# Nanobody replacements against a MoaD/ThiS family protein

The target is a MoaD/ThiS family protein from a Planctomycetaceae bacterium.

Target sequence: MLVVNLGSMSHITVEFFGIPRERAGTSCVQIEATTLGQVVEQLAGQFPEFANHCFDDNEISTHCLVAVNAIHFTRDLNWKLAPGDTVQFLSADVGG

Starting nanobody, numbered sequentially like the target: EVQLVESGGGLVQAGESLRLSCAASGSIFNIEWMGWYRQPPGKQREGVAAIEGDGRTYYAESVKGRFAISKANAKNTVYLQMNSLRPEDTAVYYCKVIAGIGSYWGQGTQVTVSS

This is the structural model for those sequences.
Amino acid sequence: MLVVNLGSMSHITVEFFGIPRERAGTSCVQIEATTLGQVVEQLAGQFPEFANHCFDDNEISTHCLVAVNAIHFTRDLNWKLAPGDTVQFLSADVGG
Amino acid sequence: EVQLVESGGGLVQAGESLRLSCAASGSIFNIEWMGWYRQPPGKQREGVAAIEGDGRTYYAESVKGRFAISKANAKNTVYLQMNSLRPEDTAVYYCKVIAGIGSYWGQGTQVTVSS
């Protein structure tokens, strides 16, 4: 277990729903990160099919919504994360 | 084709309650994730409450203890019970639902709370 200190990595649970989940091939993963941008970067390395859908040039694509702790939607890659935070990747829209 | 219809909004006085419903029409099945969001006048949309398929619920700090999210899977309906309403709860309320790979937004329902 990584010991977390101020300004170092935090254990973050990433959850996938909808098309993001289909593309990631799993419902969740553990990431060590202190910002949303670090989560994006690591997911791009670990889940290429998911990244092709949800990321454009290391930004969150319009096909995805991202929530921190299920209710704080953001596209700000500088969003700070604390130990135990969750990050949800959701389909933005099916159509219609 | 799936459509989400929010209902239950309206004009109420501070301290009163409203119950929002988000009913799915068309071919829809078990809701895996649902959230209620609101857009106050002149502000960005913000999260209010969410419920996951395993029953975990989440609330914005500003509504904890006053609002309750729930779902009725047999009716393909999700609810937001809003108690002790305040003028700052005035907003258009939207639901979002994830069911399988489908992702759906409602068109919104207006909630106006007068002092």
């Amino acid at each position: 277990m990584l010991v977390v200190n101020l300004g170092s990595m935090s254990h973050i649970t990433v959850e996938f729903f909808g098309i993001p989940r289909e593309r990631a091939g799993t419902s969740c993963v553990q990431i060590e990160a202190t910002t949303l941008g670090q989560v994006v970067e690591q997911l791009a390395g670990q889940f290429p099919e998911f990244a092709n859908h949800c990321f454009d040039d290391n930004e969150i694509s319009t096909h995805c919504l991202v929530a921190v702790n299920a209710i704080h939607f953001t596209r700000d890659l500088n969003w700070k994360l604390a130990p135990g935070d969750t990050v949800q990747f959701l389909s933005a829209d099916v159509g219609g | 084709e799936v459509q989400l219809v929010e209902s239950g909004g309206g004009l109420v006085q501070a301290g009163e309650s409203l119950r929002l419903s988000c009913a799915a029409s068309g071919s829809i099945f078990n809701i895996e994730w649902m959230g209620w969001y609101r857009q106050p006048p002149g502000k960005q949309r913000e999260g209010v409450a969410a419920i996951e398929g395993d029953g975990r619920t989440y609330y914005a700090e500003s509504v904890k203890g006053r609002f309750a999210i729930s779902k009725a899977n047999a009716k393909n309906t999700v609810y937001l019970q809003m108690n002790s309403l305040r003028p700052e709860d005035t907003a258009v309320y939207y639901c979002k639902v994830i069911a399988g790979i489908g992702s759906y937004w409602g068109q919104g329902t207006q909630v106006t709370v007068s002092s």

All structures and binding changes here are computed predictions, with nothing measured at the bench.

## CDR2 and the base of CDR3

Round 1 applies Y58L+S103K to the starting design, the initial reference. The binder's Tyr58, in CDR2, rests against target Asn69 and Ala70, while its Ser103, in CDR3, shares a backbone hydrogen bond with target Val94. The predicted takeaway is that binding deteriorates sharply, so the reference stays. The variant has no reliable docking position, and the damage cannot be assigned to either replacement.

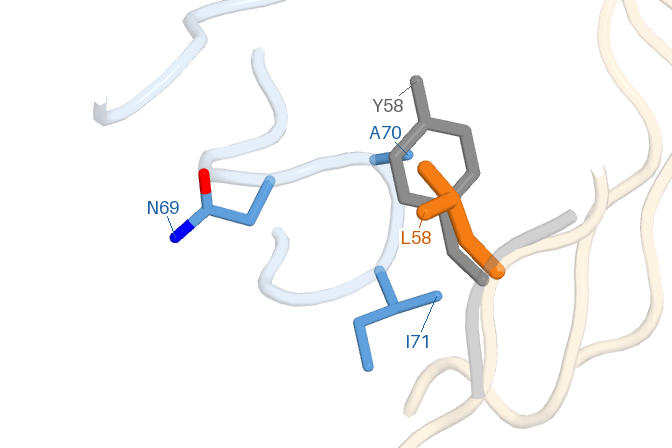
Y58L near target Asn69, Ala70 and Ile71, with the variant overlaid on the earlier pose (old side chain gray, new one orange, target residues blue). Only one of the repeated predictions is pictured each time, with dashes for its possible hydrogen bonds; the text follows the consensus of the predictions, so the two can differ.

Round 2 tries K96F+G102M in CDR3. The binder's Lys96 grazes target Leu65 and Asp93, and its Gly102 grazes target Val94. The pair leaves the nanobody a stronger predicted binder and becomes the reference.

Phe96 lightly touches target Leu65 and Leu90, and Met102 lies against target Gly95. Elsewhere in the binder, Glu52 gains a hydrogen bond to target Gln88, Tyr58 reaches target Ile71, Ser103 switches its backbone partner to target Gly95, and Trp33 loses target Phe73. Added nonpolar surface plausibly helps, though the two replacements share the credit.

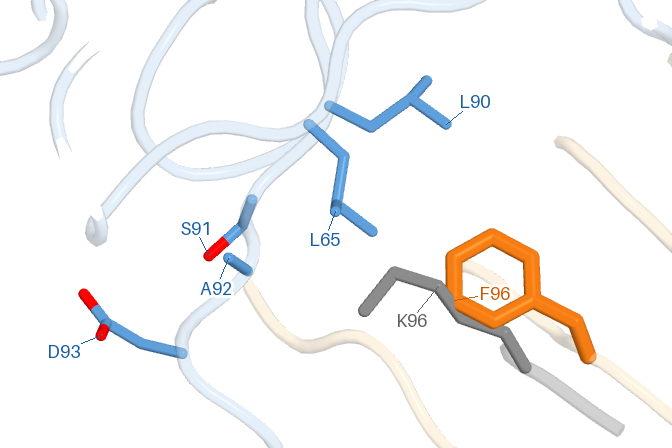
K96F beside target Leu65, Leu90, Ser91, Ala92 and Asp93.

Round 3 makes F96I, removing the binder ring that skims target Leu65 and Leu90. Were the binder to take this on, the expected result would be a loss of binding, so Phe96 stays. Ile96 has no lasting target contact. Binder Trp105 picks up target Leu65, but binder Trp33 loses target Ala70 and Gln88, and the Glu52 hydrogen bond goes. Hydrophobicity alone seems insufficient here, perhaps because isoleucine lacks the ring's reach.

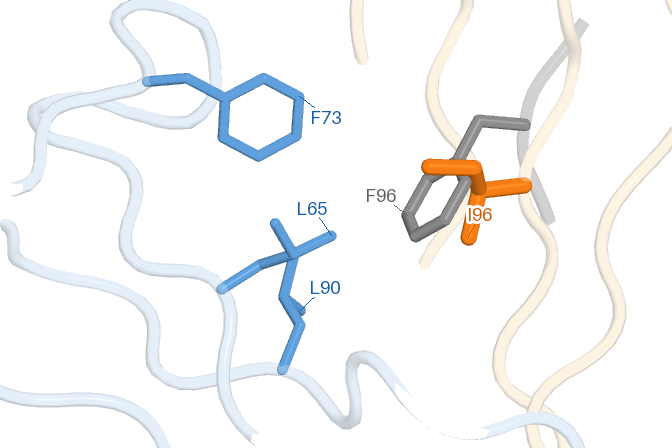
F96I with target Leu65, Phe73 and Leu90.

Round 4 tests A50L in CDR2, where the binder's Ala50 just brushes target Ala70 and Ile71. The modelled verdict is that binding deteriorates badly, and Ala50 is kept. No dependable complex emerges. Alanine's faint contact may reflect a tight space that cannot hold leucine.

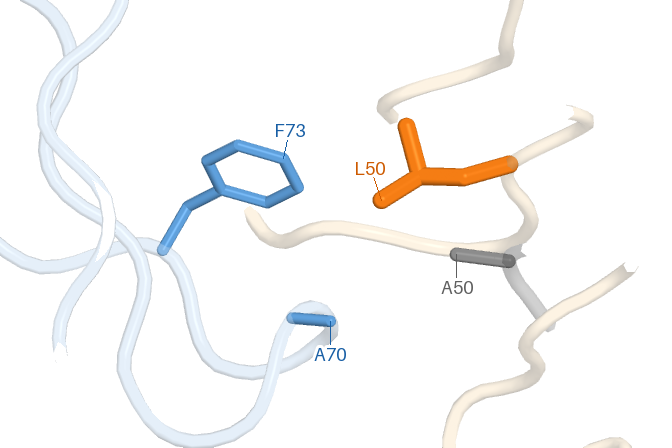
A50L next to target Ala70 and Phe73.

Round 5 makes I98L in CDR3, where the binder's Ile98 leans on target Leu90. This leaves the nanobody a stronger binder in the prediction, and Leu98 joins the reference. It contacts both Phe17 and Leu90 of the target, while binder Trp33 regains target Phe73 and binder Tyr37 meets target Ile71. The two isomers are equally large, so the likely explanation is shape: branching farther from the backbone may fit these hydrophobic strand residues better.

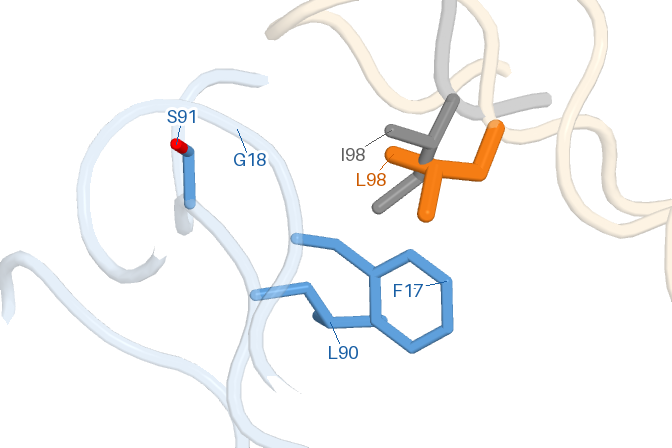
I98L among target Phe17, Gly18, Leu90 and Ser91.

## The target's Asn69 to Ile71 stretch and C-terminal tail

Round 6 tries Y58R. The binder's Tyr58 now lies along target Asn69, Ala70 and Ile71. Adopting arginine would bring a predicted loss of binding, so tyrosine stays. Arg58 hydrogen-bonds to target Asn69 and Thr86 and still touches Ile71, but gives up Ala70, while binder Ile101 loses target Ile19. New hydrogen bonds apparently do not repay the loss of a broad, rigid ring.

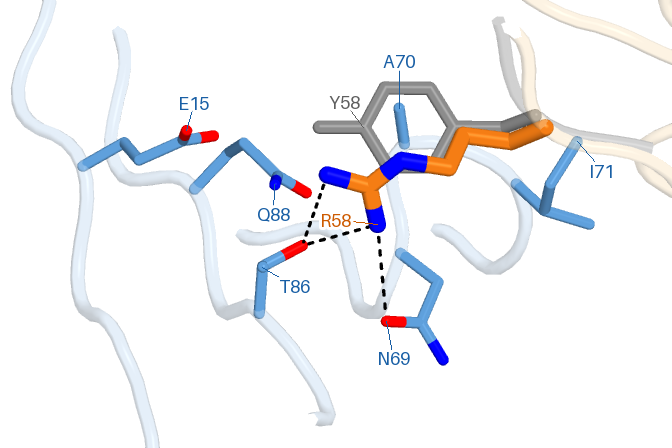
Y58R with target Glu15, Asn69, Ala70, Ile71, Thr86 and Gln88.

Round 7 makes Y104D in CDR3, where the binder's Tyr104 rests on target Gly95 in the tail. Here the computed takeaway is that binding holds steady, and the reference is unchanged. Asp104 makes no persistent target contact, and binder Ile101 again parts from target Ile19. Neither lost contact appears to contribute much.

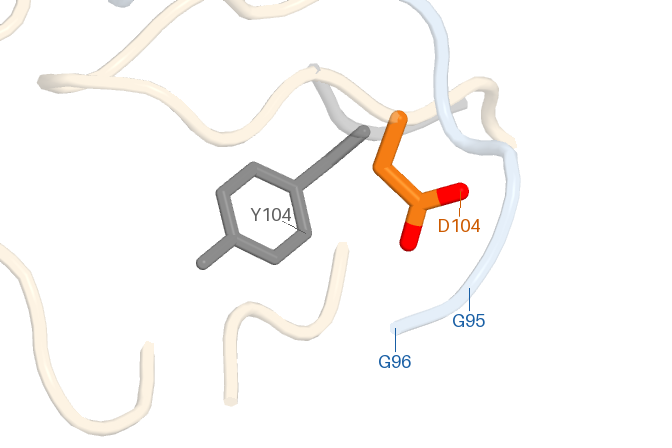
Y104D near target Gly95 and Gly96.

Round 8 combines Y59N+F96W. The binder's Tyr59, in CDR2, grazes target Ile71, and its Phe96 sits against target Phe73 in the current reference. The combination leaves a much weaker predicted binder and is dropped.

Asn59 still grazes Ile71, and Trp96 reaches both Phe73 and Leu90 on the target. However, binder Tyr58, Ile101 and Trp105 lose target Ile71, Ile19 and Phe73, respectively. The larger ring may crowd its neighbors, or Asn59 may unsettle CDR2; this round cannot tell which.

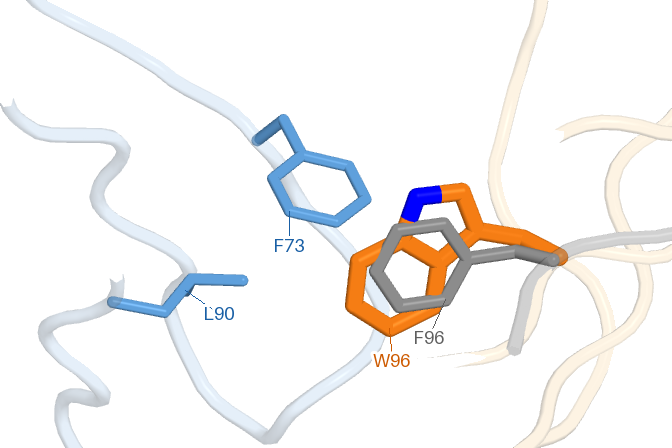
F96W against target Phe73 and Leu90.

Round 9 tests Y58L+S103P. The binder's Tyr58 covers target Asn69 to Ile71, and its Ser103 lightly touches target Ser91, Asp93 and Gly95. With both replacements, the result would be a steep loss of modelled binding, so neither is kept. The binder finds no trustworthy placement. Leucine removes the aromatic ring, and proline restricts the backbone and removes its amide hydrogen, so either could be responsible.

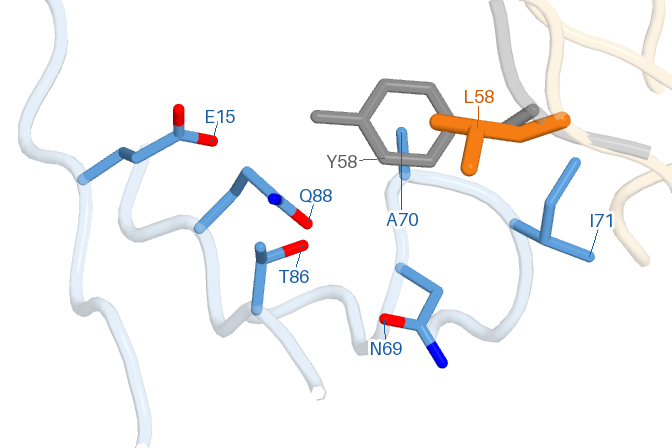
Y58L with target Glu15, Asn69, Ala70, Ile71, Thr86 and Gln88.

Round 10 makes A50R, replacing the binder's methyl group at the edge of target Ala70 and Ile71. The prediction is that binding deteriorates severely, and Ala50 remains. As with leucine, no convincing complex forms. That a charged and a nonpolar side chain fare alike points to size as the probable problem.

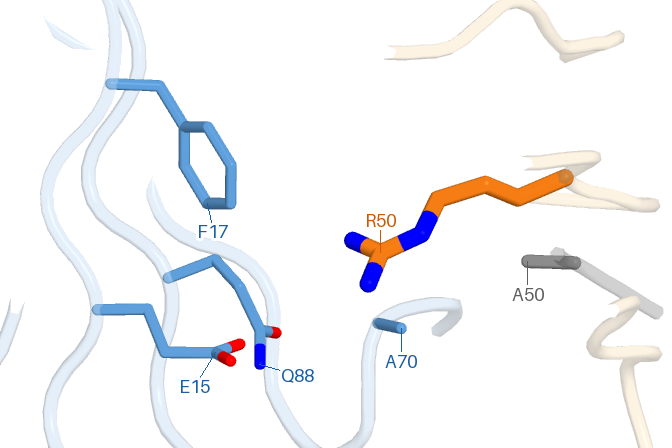
A50R near target Glu15, Phe17, Ala70 and Gln88.

Round 11 pairs Y58M+M102K. The binder's Tyr58 spans target Asn69 to Ile71, and its Met102 contacts target Asp93 in this reference. The pair leaves a far weaker binder by prediction and is set aside. Met58 retains only target Asn69, Lys102 merely brushes Asp93 without a salt bridge, and binder Ile101 loses target Ile19. The reduced coverage at position 58 is a plausible cause, although it is not isolated.

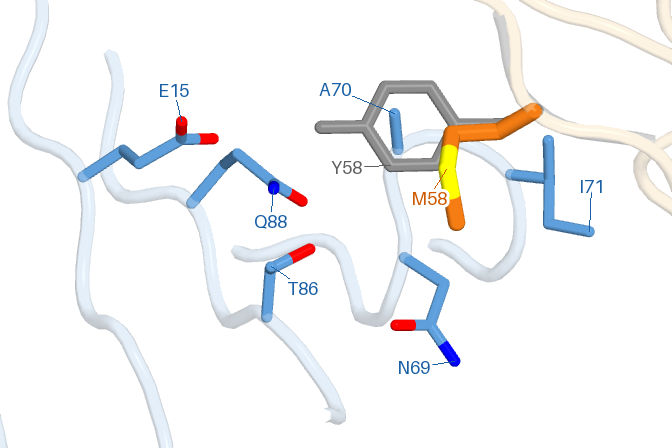
Y58M alongside target Glu15, Asn69, Ala70, Ile71, Thr86 and Gln88.

Round 12 tries Y58L+L98V, changing the binder's Tyr58, over target Asn69 to Ile71, and its Leu98, against target Phe17 and Leu90. Taking these on would mean a large expected loss of binding, so the reference stands. The docking position is again unresolved. Valine may be too short, but every variant containing Leu58 has behaved this way, which makes that replacement the common suspect.

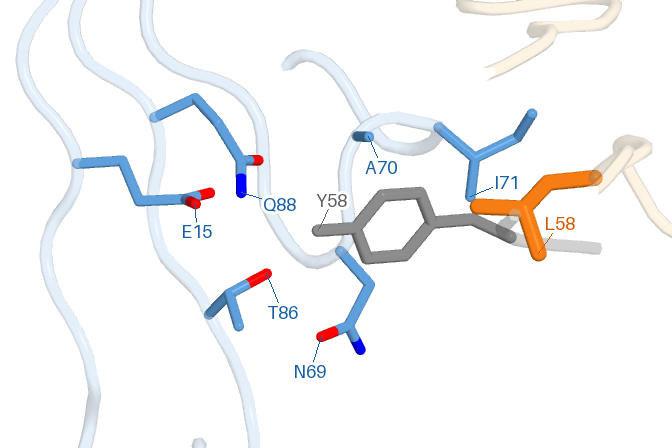
Y58L beside target Glu15, Asn69, Ala70, Ile71, Thr86 and Gln88.

## Around the target's Glu15 to Gly18

Round 13 makes E52M in CDR2. The binder's Glu52 sits close to target Glu15, placing two negative charges together. The takeaway is that predicted binding improves, and Met52 enters the reference. It settles against target Phe17, and binder Tyr58 gains a hydrogen bond to target Thr86, although binder Ile101 loses target Ile19. Methionine probably helps both by removing the repulsion and by offering a flexible nonpolar chain to the aromatic ring.

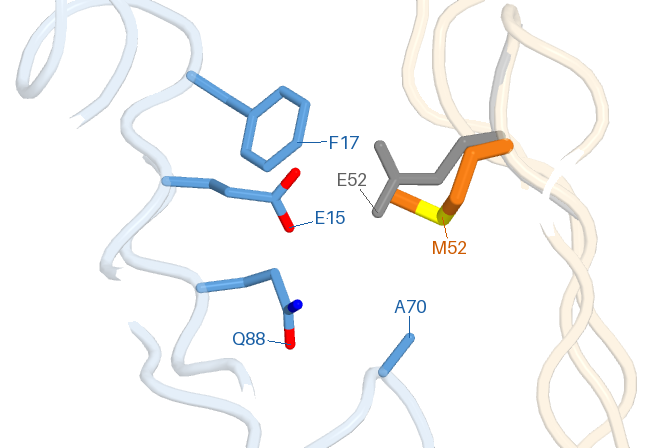
E52M with target Glu15, Phe17, Ala70 and Gln88.

Round 14 combines I31P+G100D. The binder's Ile31, in CDR1, has no stable target contact, and its Gly100, in CDR3, skims target Gly18. The pair leaves an about equally good predicted binder and is not carried forward. Pro31 stays clear of the target and Asp100 only skims Gly18, suggesting that both positions are peripheral.

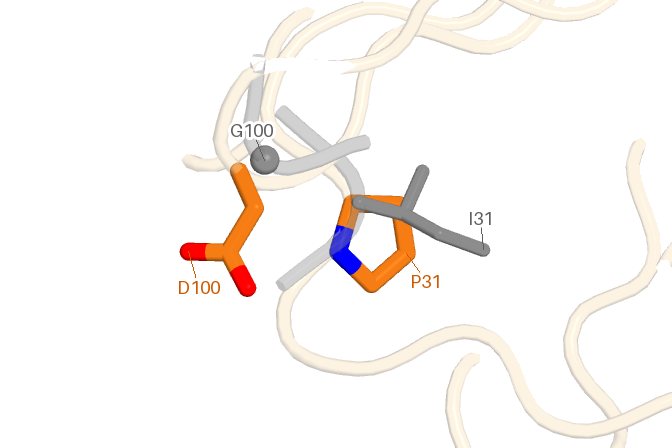
G100D and I31P, with no target residue close enough to be drawn.

Round 15 tests I101S in CDR3, where the binder's Ile101 lies against target Gly18. Were the binder to take on serine, the result would be essentially no change in computed binding, so the reference keeps isoleucine. Ser101 maintains the Gly18 contact, which implies that a bulky hydrophobic group is unnecessary here.

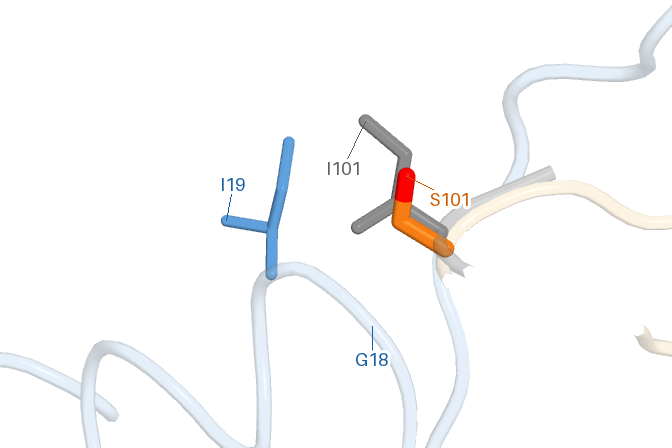
I101S by target Gly18 and Ile19.

## CDR3 and the Tyr58 site

Round 16 makes M102R. The binder's Met102 currently rests along target Val94 and Gly95. The modelled takeaway is that binding holds steady, and Met102 stays. Arg102 keeps Gly95 but not Val94, and binder Phe96 loses target Leu90. The position seems to tolerate a long, positively charged chain, which adds to the suspicion that Y58M caused the drop in round 11.

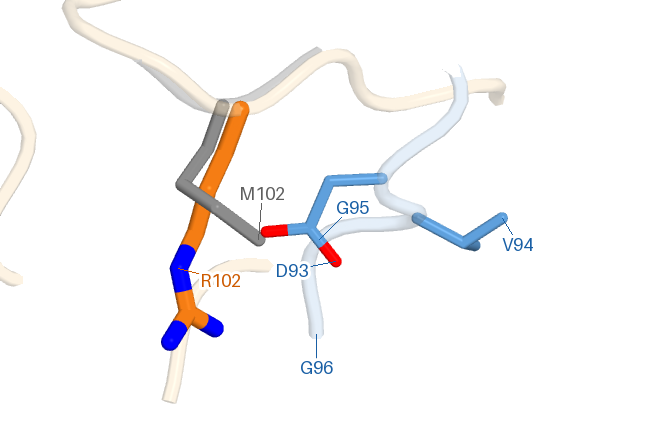
M102R along target Asp93, Val94, Gly95 and Gly96.

Round 17 applies Y58G+F96K. The binder's Tyr58 covers target Asn69 to Ile71 and hydrogen-bonds to target Thr86, while its Phe96 contacts target Phe73 and Leu90. These replacements leave a much weaker predicted binder and are discarded.

The pose moves: Gly58 scarcely reaches target Ile71, and Lys96 hydrogen-bonds to the backbone of target Ser91. Binder Trp33 loses target Phe17, and binder Tyr37 loses both target Ile71 and its hydrogen bond to the target's Ala70 backbone. Removing both rings probably deprives the wider interface of support, though their separate shares are unknown.

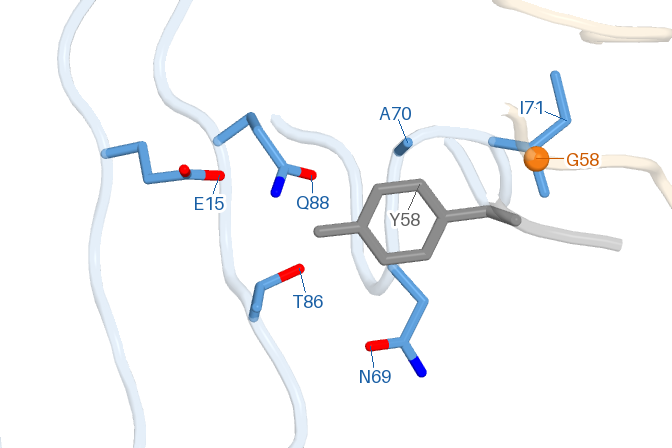
Y58G with target Glu15, Asn69, Ala70, Ile71, Thr86 and Gln88.

## The whole interface

The best design is the reference from round 13, carrying E52M+K96F+I98L+G102M. Its interface is confidently modelled, and it is predicted to bind far better than the starting nanobody.

Final sequence: EVQLVESGGGLVQAGESLRLSCAASGSIFNIEWMGWYRQPPGKQREGVAAIMGDGRTYYAESVKGRFAISKANAKNTVYLQMNSLRPEDTAVYYCFVLAGIMSYWGQGTQVTVSS

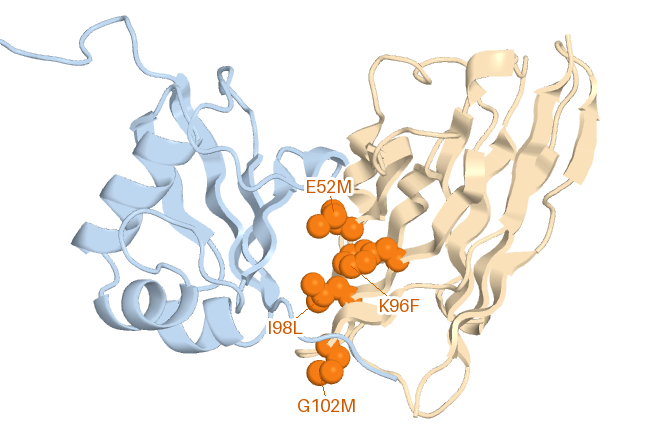
The whole final complex, with the target pale blue, the binder pale orange and the side chains that differ from the start as orange spheres.

The predictions favor nonpolar coverage of target Phe17, Phe73 and Leu90. On the binder, that means phenylalanine over isoleucine at 96, leucine over isoleucine at 98, and methionine over glutamate at 52, where a negative charge faces target Glu15. Binder Trp33 spans all three hydrophobic target residues, with Tyr37 and Trp105 also on Phe73. Binder Glu32 and Arg56 form salt bridges with target Arg21 and Glu15, respectively. These five binder residues are never varied, so their importance is inferred from contacts alone.

Along target Asn69 to Ile71, the predictions favor a small alanine at binder position 50 and tyrosine at 58, whose ring covers the stretch while its hydroxyl can reach target Thr86. Every variant lacking that tyrosine fares worse, although only arginine is tested alone. Binder positions 31, 100, 101, 102 and 104 look more forgiving.

The changes to avoid, by these predictions, are bulk at binder position 50, a negative charge at 52, and giving up Tyr58 or Phe96, even in exchange for new hydrogen bonds.